User: How can a small protein grip a surface where arginines crowd beside greasy side chains and exposed backbone? The target is the DUF4258 domain-containing protein from Lichenibacterium minor.

Target sequence: MKERLRMAQANYKTETGVVRSVAANPSCHWIWTRHAREEMRNDQRVIADIQHALTNGHVDLIERKQDDVWRVLGRDLDGKPCGVACAVDEDIPSIKVITTF

Starting 93-residue minibinder: MKEAIEIIKNLIDENGDFSGSGLSKSKDPLELLRILLEILKKMGKDFKEEIYEFVSQYAMSLLKKKGLKDKVKEIRSKDPEEAFKKALEFLSQ

Predicted complex (target, then binder):
Amino acid sequence: MKERLRMAQANYKTETGVVRSVAANPSCHWIWTRHAREEMRNDQRVIADIQHALTNGHVDLIERKQDDVWRVLGRDLDGKPCGVACAVDEDIPSIKVITTF
Amino acid sequence: MKEAIEIIKNLIDENGDFSGSGLSKSKDPLELLRILLEILKKMGKDFKEEIYEFVSQYAMSLLKKKGLKDKVKEIRSKDPEEAFKKALEFLSQ
């Protein structure tokens, strides 16, 4: 547990800076999957909760499949732990929110 | 009006994913949401409930940013169209 948290932060420090910067960018293009919208509804979260978690969270896992999927751990506006699986493009810029938990 | 129509046309991509970029970039988001409500009332049934659900989420986000999370809790249990209408009422106060 402890080493996994340290390793995740150390391994993804650059990506953490990227997702925070992109999420805070006023020009960011946001995309919300149906699944993400369903999970947000189930957890009583609104868009601002997810954006807050991404702007203030850290990347702890990246899954490299067809597209890279970044798992960001943060907190929602109610202070509850909030995880977000997303695809980040720094150049557009854009964030596609795939799953929330 | 024309801006709101373009936002609705671009809300849903070919995969059914929703984009909120037009809403986020608006200079007057409350007025834009009021115009969107009037357009949605006149639309056919295609994707209407999902669109109401998404725009109500955006309106509730504005409420929560204003510190009105008790209002968000009050309206979340309503159907999407009613939730959107109530969110706009609270945003107008």

Model: It has to accommodate charge, hydrophobic packing and hydrogen bonding at close quarters. The target offers R34, R37 and R41 on a helix, V46 and I47 nearby, and a strand carrying W30 and W32. Every structure and binding effect here is a computational judgment from a modelled interface, not a measurement.

User: Tell me whether E53K with R76K affects how the binder binds.

Model: It seems to: predicted binding weakens sharply. Binder E53, on helix 4, forms a salt bridge with target R41, which lysine hardly reaches. K76, on helix 5, still rests against target Q44. Repulsion between like charges at 53 is plausible, though neither substitution is isolated.

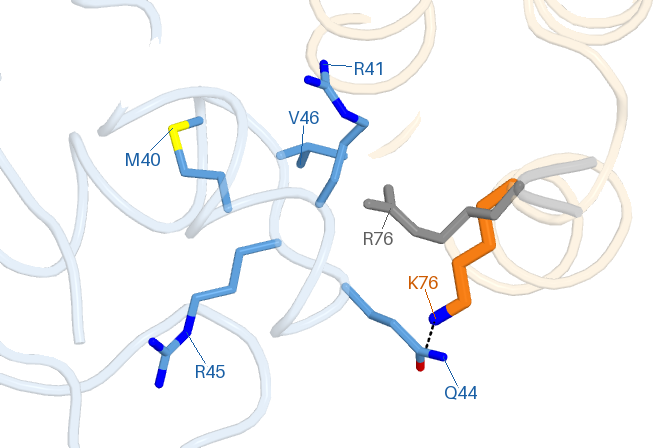
R76K near target M40, R41 and Q44–V46, with old side chain gray, new orange and target residues blue. Each close-up shows one of several predicted models, with close polar atoms joined by dashes; only those that persist from model to model count as bonds in the text.

User: Do Q57M and K65L make the association less stable?

Model: No, the modelled association becomes more stable. On helix 4, Q57 trades a hydrogen bond to the target's R45 backbone for methionine packing against M40, R41 and I47. L65 keeps the lysine's contact with target A48. Greater hydrophobic burial may explain the gain, and this variant becomes the current lead.

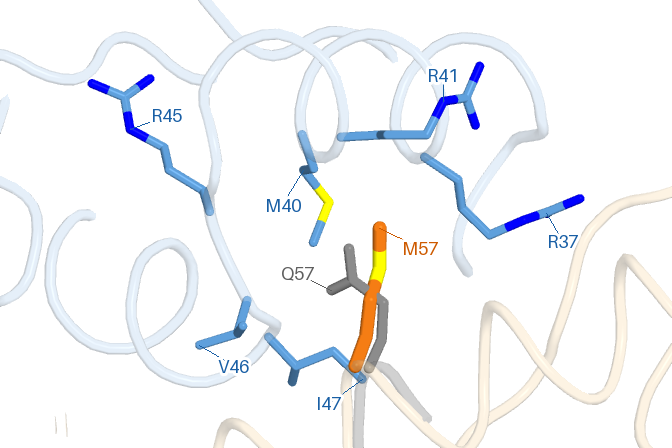
Q57M among target R37, M40, R41 and R45–I47.

User: How do E50D, M57Q and R76M look together?

Model: Poor; predicted binding deteriorates. Binder E50, on helix 4, pairs with target R34 and R37, but the shorter aspartate reaches only R34. Q57 regains backbone hydrogen bonding while leaving M40 and R41. M76 loses the arginine's hydrogen bonds to the target's M40 and R45 backbone. Any of these could contribute.

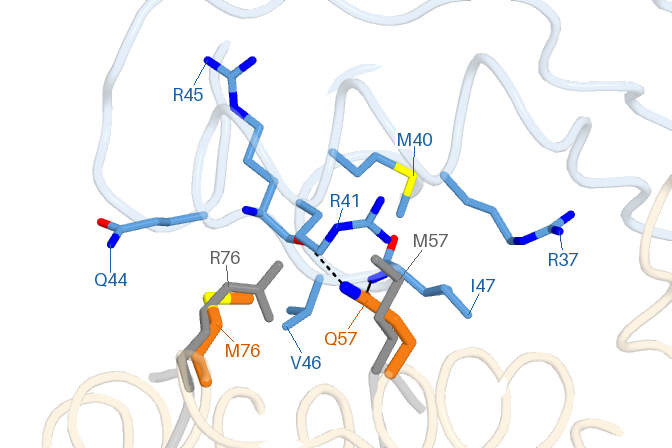
M57Q and R76M near target M40, R41 and Q44–I47.

User: Statement: F54W, M60W and K64E would impair recognition of the target. True?

Model: True, predicted recognition would suffer badly, and no reliable bound arrangement emerges. In the current lead's helix 4, F54 lies against target W32 and I47, M60 touches V46, and K64 pairs with D49 and D78. Tryptophans could crowd the interface, and E64 would presumably face repelling aspartates.

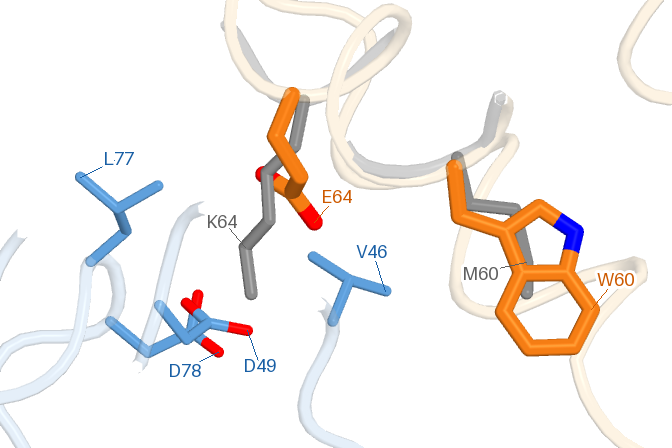
K64E and M60W laid onto the earlier design's pose, near target V46, D49, L77 and D78.

User: Is the effect of F18D plus R76L on affinity positive, negative, or null?

Model: Strongly negative in the prediction, with the binder's placement uncertain. Binder loop residue F18 leans on target R37 and hydrogen-bonds to W32, backbone to backbone. Aspartate removes the ring that may steady this loop, while leucine cannot make R76's side-chain hydrogen bonds.

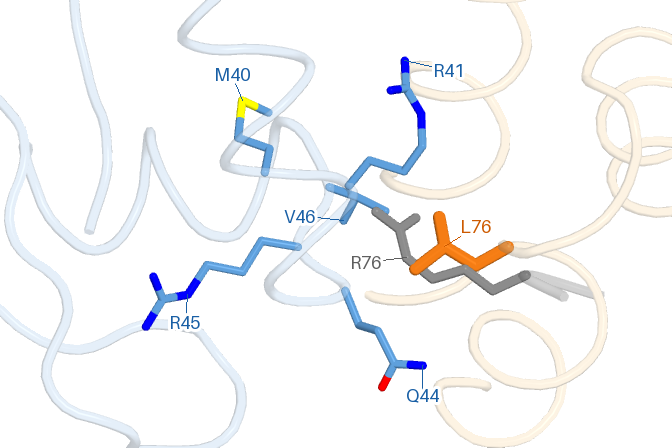
R76L beside target M40, R41 and Q44–V46.

User: Predict the direction in which D17T and S61M shift affinity.

Model: Downward; affinity likely drops steeply, and the complex cannot be modelled with confidence. The binder's loop residue D17 touches target I31 and T33 and pairs with K96, using a charge threonine lacks. S61, on helix 4, hydrogen-bonds to the target's I47 and A48 backbone, where methionine may be too bulky.

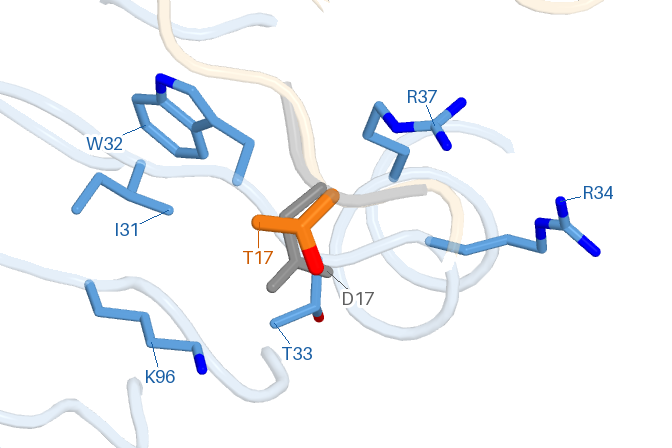
D17T near target I31, W32, T33 and K96.

User: Tell me whether F54I with R76T affects binding.

Model: It seems to: computed binding weakens. I54 touches target R37 in place of W32 and I47, suggesting that it covers that patch less well than the ring. T76 gives up the arginine's hydrogen bonds and only grazes target R41 and Q44.

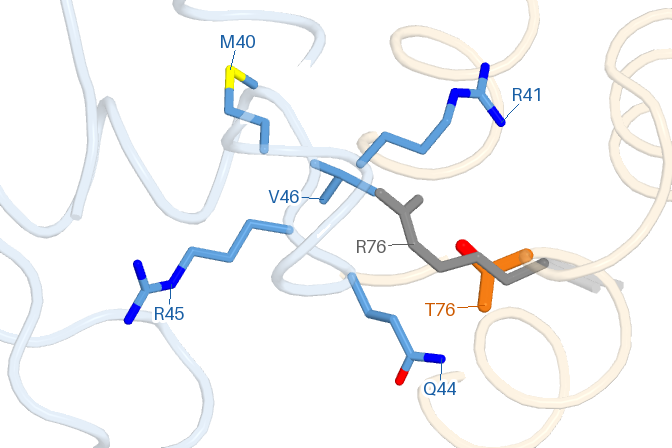
R76T beside target M40, R41 and Q44–V46.

User: Do G44P and R76M make the association less stable?

Model: No, predicted stability rises, making this the current lead. M76 still lies along target Q44 and R45, without the arginine's hydrogen bonds. Binder loop position 44 has no lasting target contact as glycine or proline. The contacts don't explain the gain; a stiffer loop or less positive charge near the target's arginines might.

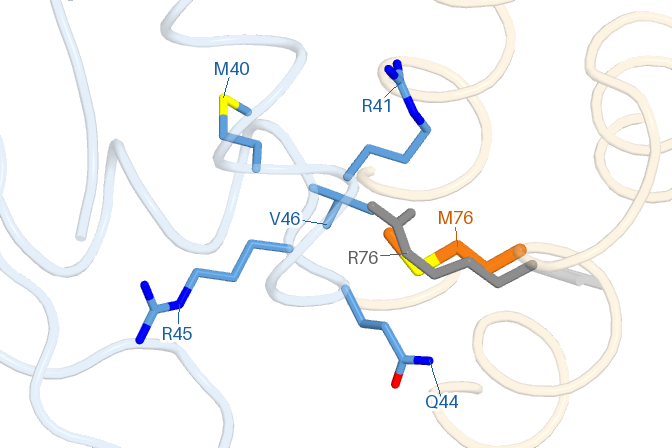
R76M beside target M40, R41 and Q44–V46.

User: How does I7N with E53D look for binding?

Model: Poor; modelled binding deteriorates. Yet D53 keeps the salt bridges that E53 makes here with target R37 and R41, and adds a backbone hydrogen bond to R41. Position 7, on helix 1, stays off the target. Contacts don't account for the decline, though polar asparagine could disturb the binder's own packing.

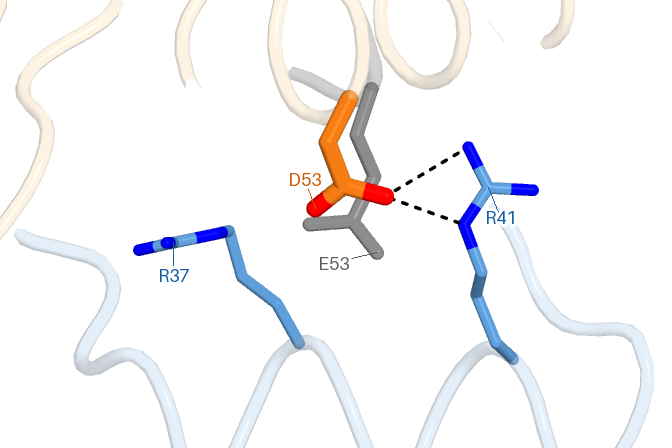
E53D facing target R37 and R41.

User: Statement: E50W, S61V and K64E would impair recognition. True?

Model: True, recognition is predicted to fall drastically, leaving no dependable docking geometry. Tryptophan cannot form E50's salt bridges to target R34 and R37, valine lacks S61's hydroxyl, and E64 reverses the charge facing target D49 and D78. Their shares cannot be separated.

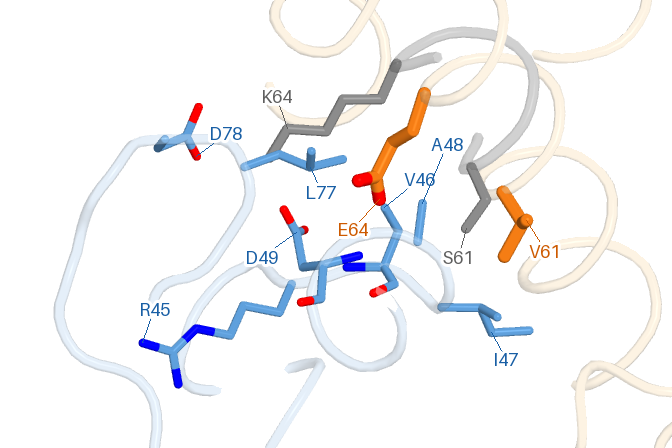
K64E and S61V laid onto the earlier design's pose, near target V46–D49, L77 and D78.

User: Is the effect of E6Q, G20S and M60I on affinity positive, negative, or null?

Model: Positive, by prediction, so this becomes the current lead. On helix 2, G20 merely brushes target W30, whereas S20 hydrogen-bonds to W32. I60 keeps the contact with target V46, and position 6, on helix 1, stays clear. Binder K25 also engages target S27, while K69 loses its salt bridge to D78. Firmer anchoring along the strand is a plausible, unisolated cause.

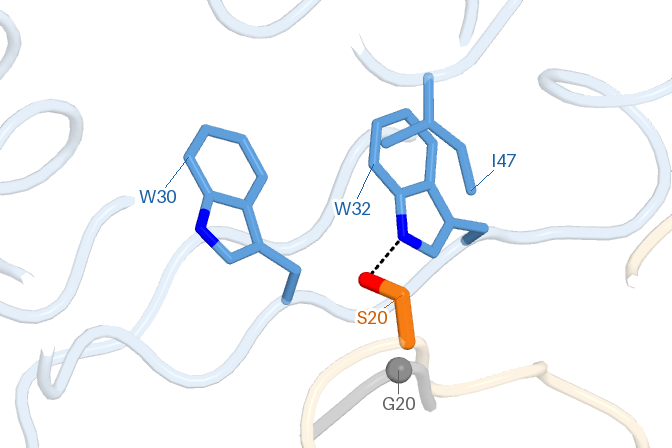
G20S near target W30, W32 and I47.

User: Predict the direction in which E50T and Y58D shift affinity.

Model: Downward, with a large drop expected. T50 loses hold of target R34 and R37. On helix 4, D58 still touches target I47, but puts a charge where an aromatic ring lay against that hydrophobic side chain. Both changes look costly.

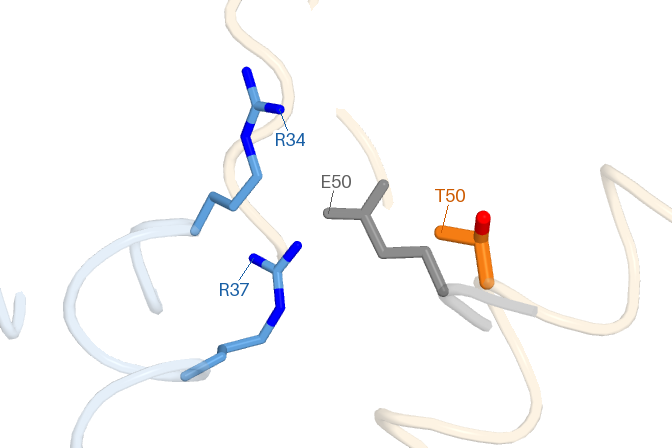
E50T near target R34 and R37.

User: Tell me whether E53D, F54L and L62E affect binding.

Model: They seem to: predicted binding weakens greatly. D53 keeps its salt bridge to target R41, but L54 retains only R37, losing W32 and I47, and binder E50 lets go of R37. Position 62 has no steady target contact either way, though a charge there might unsettle helix 4.

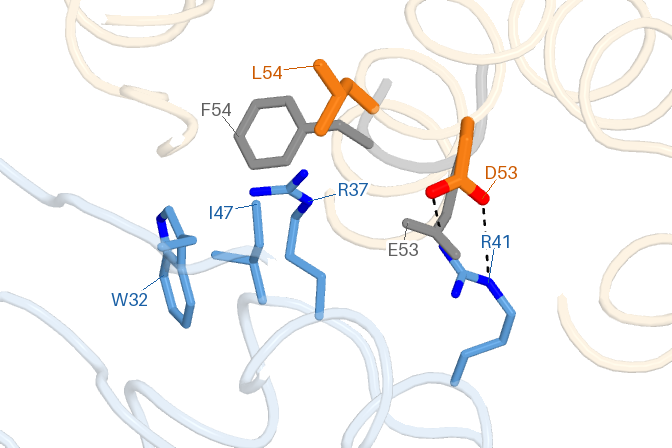
F54L and E53D near target W32, R37, R41 and I47.

User: Do E53D and L88I make the association less stable?

Model: No, computed stability is about the same, and the current lead stays. D53 preserves the pairing with target R41 and adds a backbone hydrogen bond, while position 88, on helix 6, stays off the target. This suggests that the earlier losses involving E53D owe more to its companions.

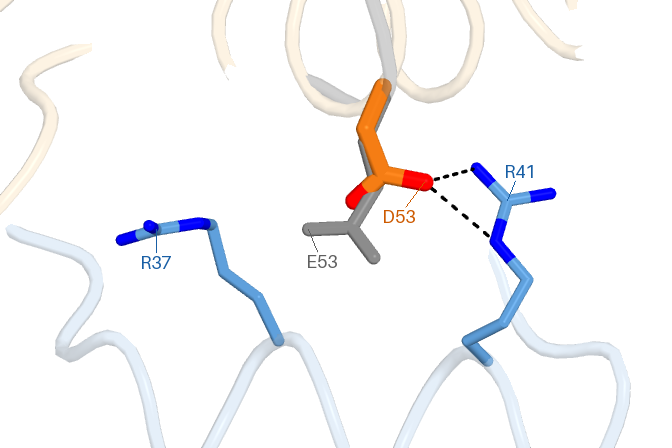
E53D beside target R37 and R41.

User: How does E53L with L65Q look?

Model: Unremarkable, with predicted binding essentially unchanged. L53 replaces the salt bridge with packing against target R41, and Q65 touches target A48 as leucine does. Apparently 53 need not be acidic, nor 65 hydrophobic.

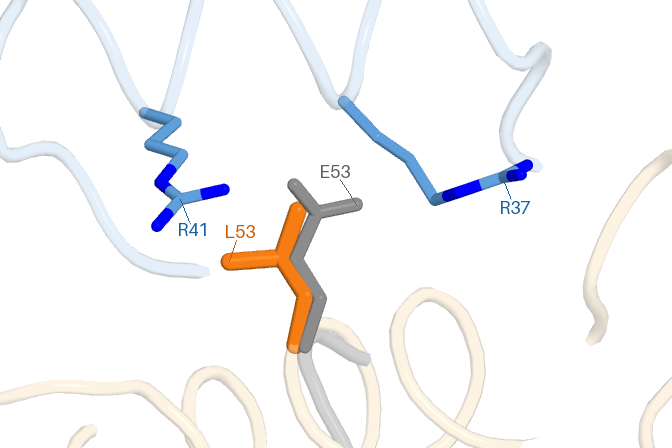
E53L beside target R37 and R41.

User: Statement: the binder substitutions R34K and E53D would impair recognition. True?

Model: Not true; modelled recognition stays steady. The binder's position 34, on helix 3, keeps its charge and makes no persistent target contact. D53 again pairs with target R41, consistent with a tolerant position.

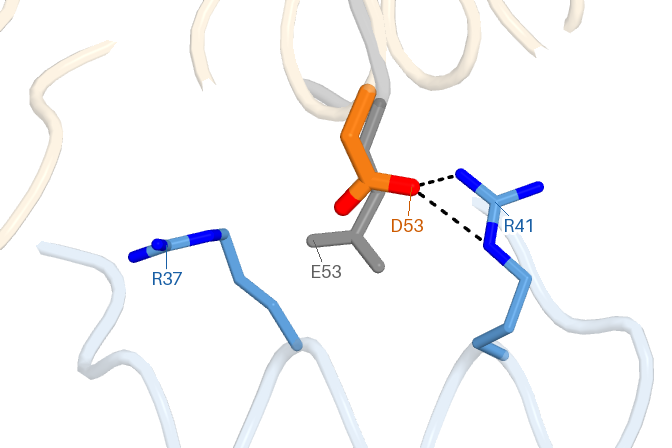
E53D near target R37 and R41.

User: Which design is best overall?

Model: The current lead, carrying E6Q, G20S, G44P, Q57M, M60I, K65L and R76M. Its interface is confidently modelled, and its predicted binding is far better than the starting design's.

Final sequence: MKEAIQIIKNLIDENGDFSSSGLSKSKDPLELLRILLEILKKMPKDFKEEIYEFVSMYAISLLKLKGLKDKVKEIMSKDPEEAFKKALEFLSQ

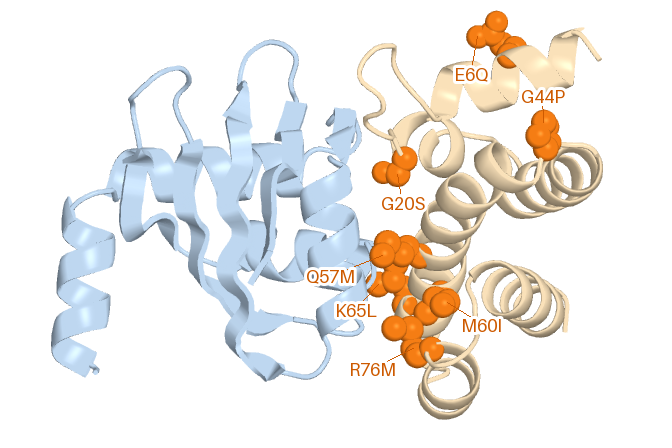
The final complex, target pale blue and binder pale orange, with side chains that differ from the start as orange spheres.

User: What does this target want from a binder?

Model: The predictions favor a hydrophobic center flanked by complementary charges, though grouped substitutions make each preference an inference. On helix 4, that means F54 against target W32, R37 and I47, methionine at 57 against M40, R41, V46 and I47, aromatic Y58 on I47, and an aliphatic residue at 60 on V46. Small, polar S61 meets the target's backbone, and M76 rests on Q44 and V46.

Around these, they favor binder E50 facing target R34 and R37, K64 facing D49 and D78, and D17 facing K96. F18 and serines 19 to 21 hold the target's W30–W32 strand through hydrogen bonds. Position 53 accepts glutamate, aspartate or leucine, and 65 accepts leucine or glutamine.

The predictions argue against lysine at 53, glutamate at 64, larger side chains at 61, and replacing D17, F18, E50, F54 or Y58. Polar replacements for hydrophobic I7 and L62 also warrant caution, even though neither holds the target.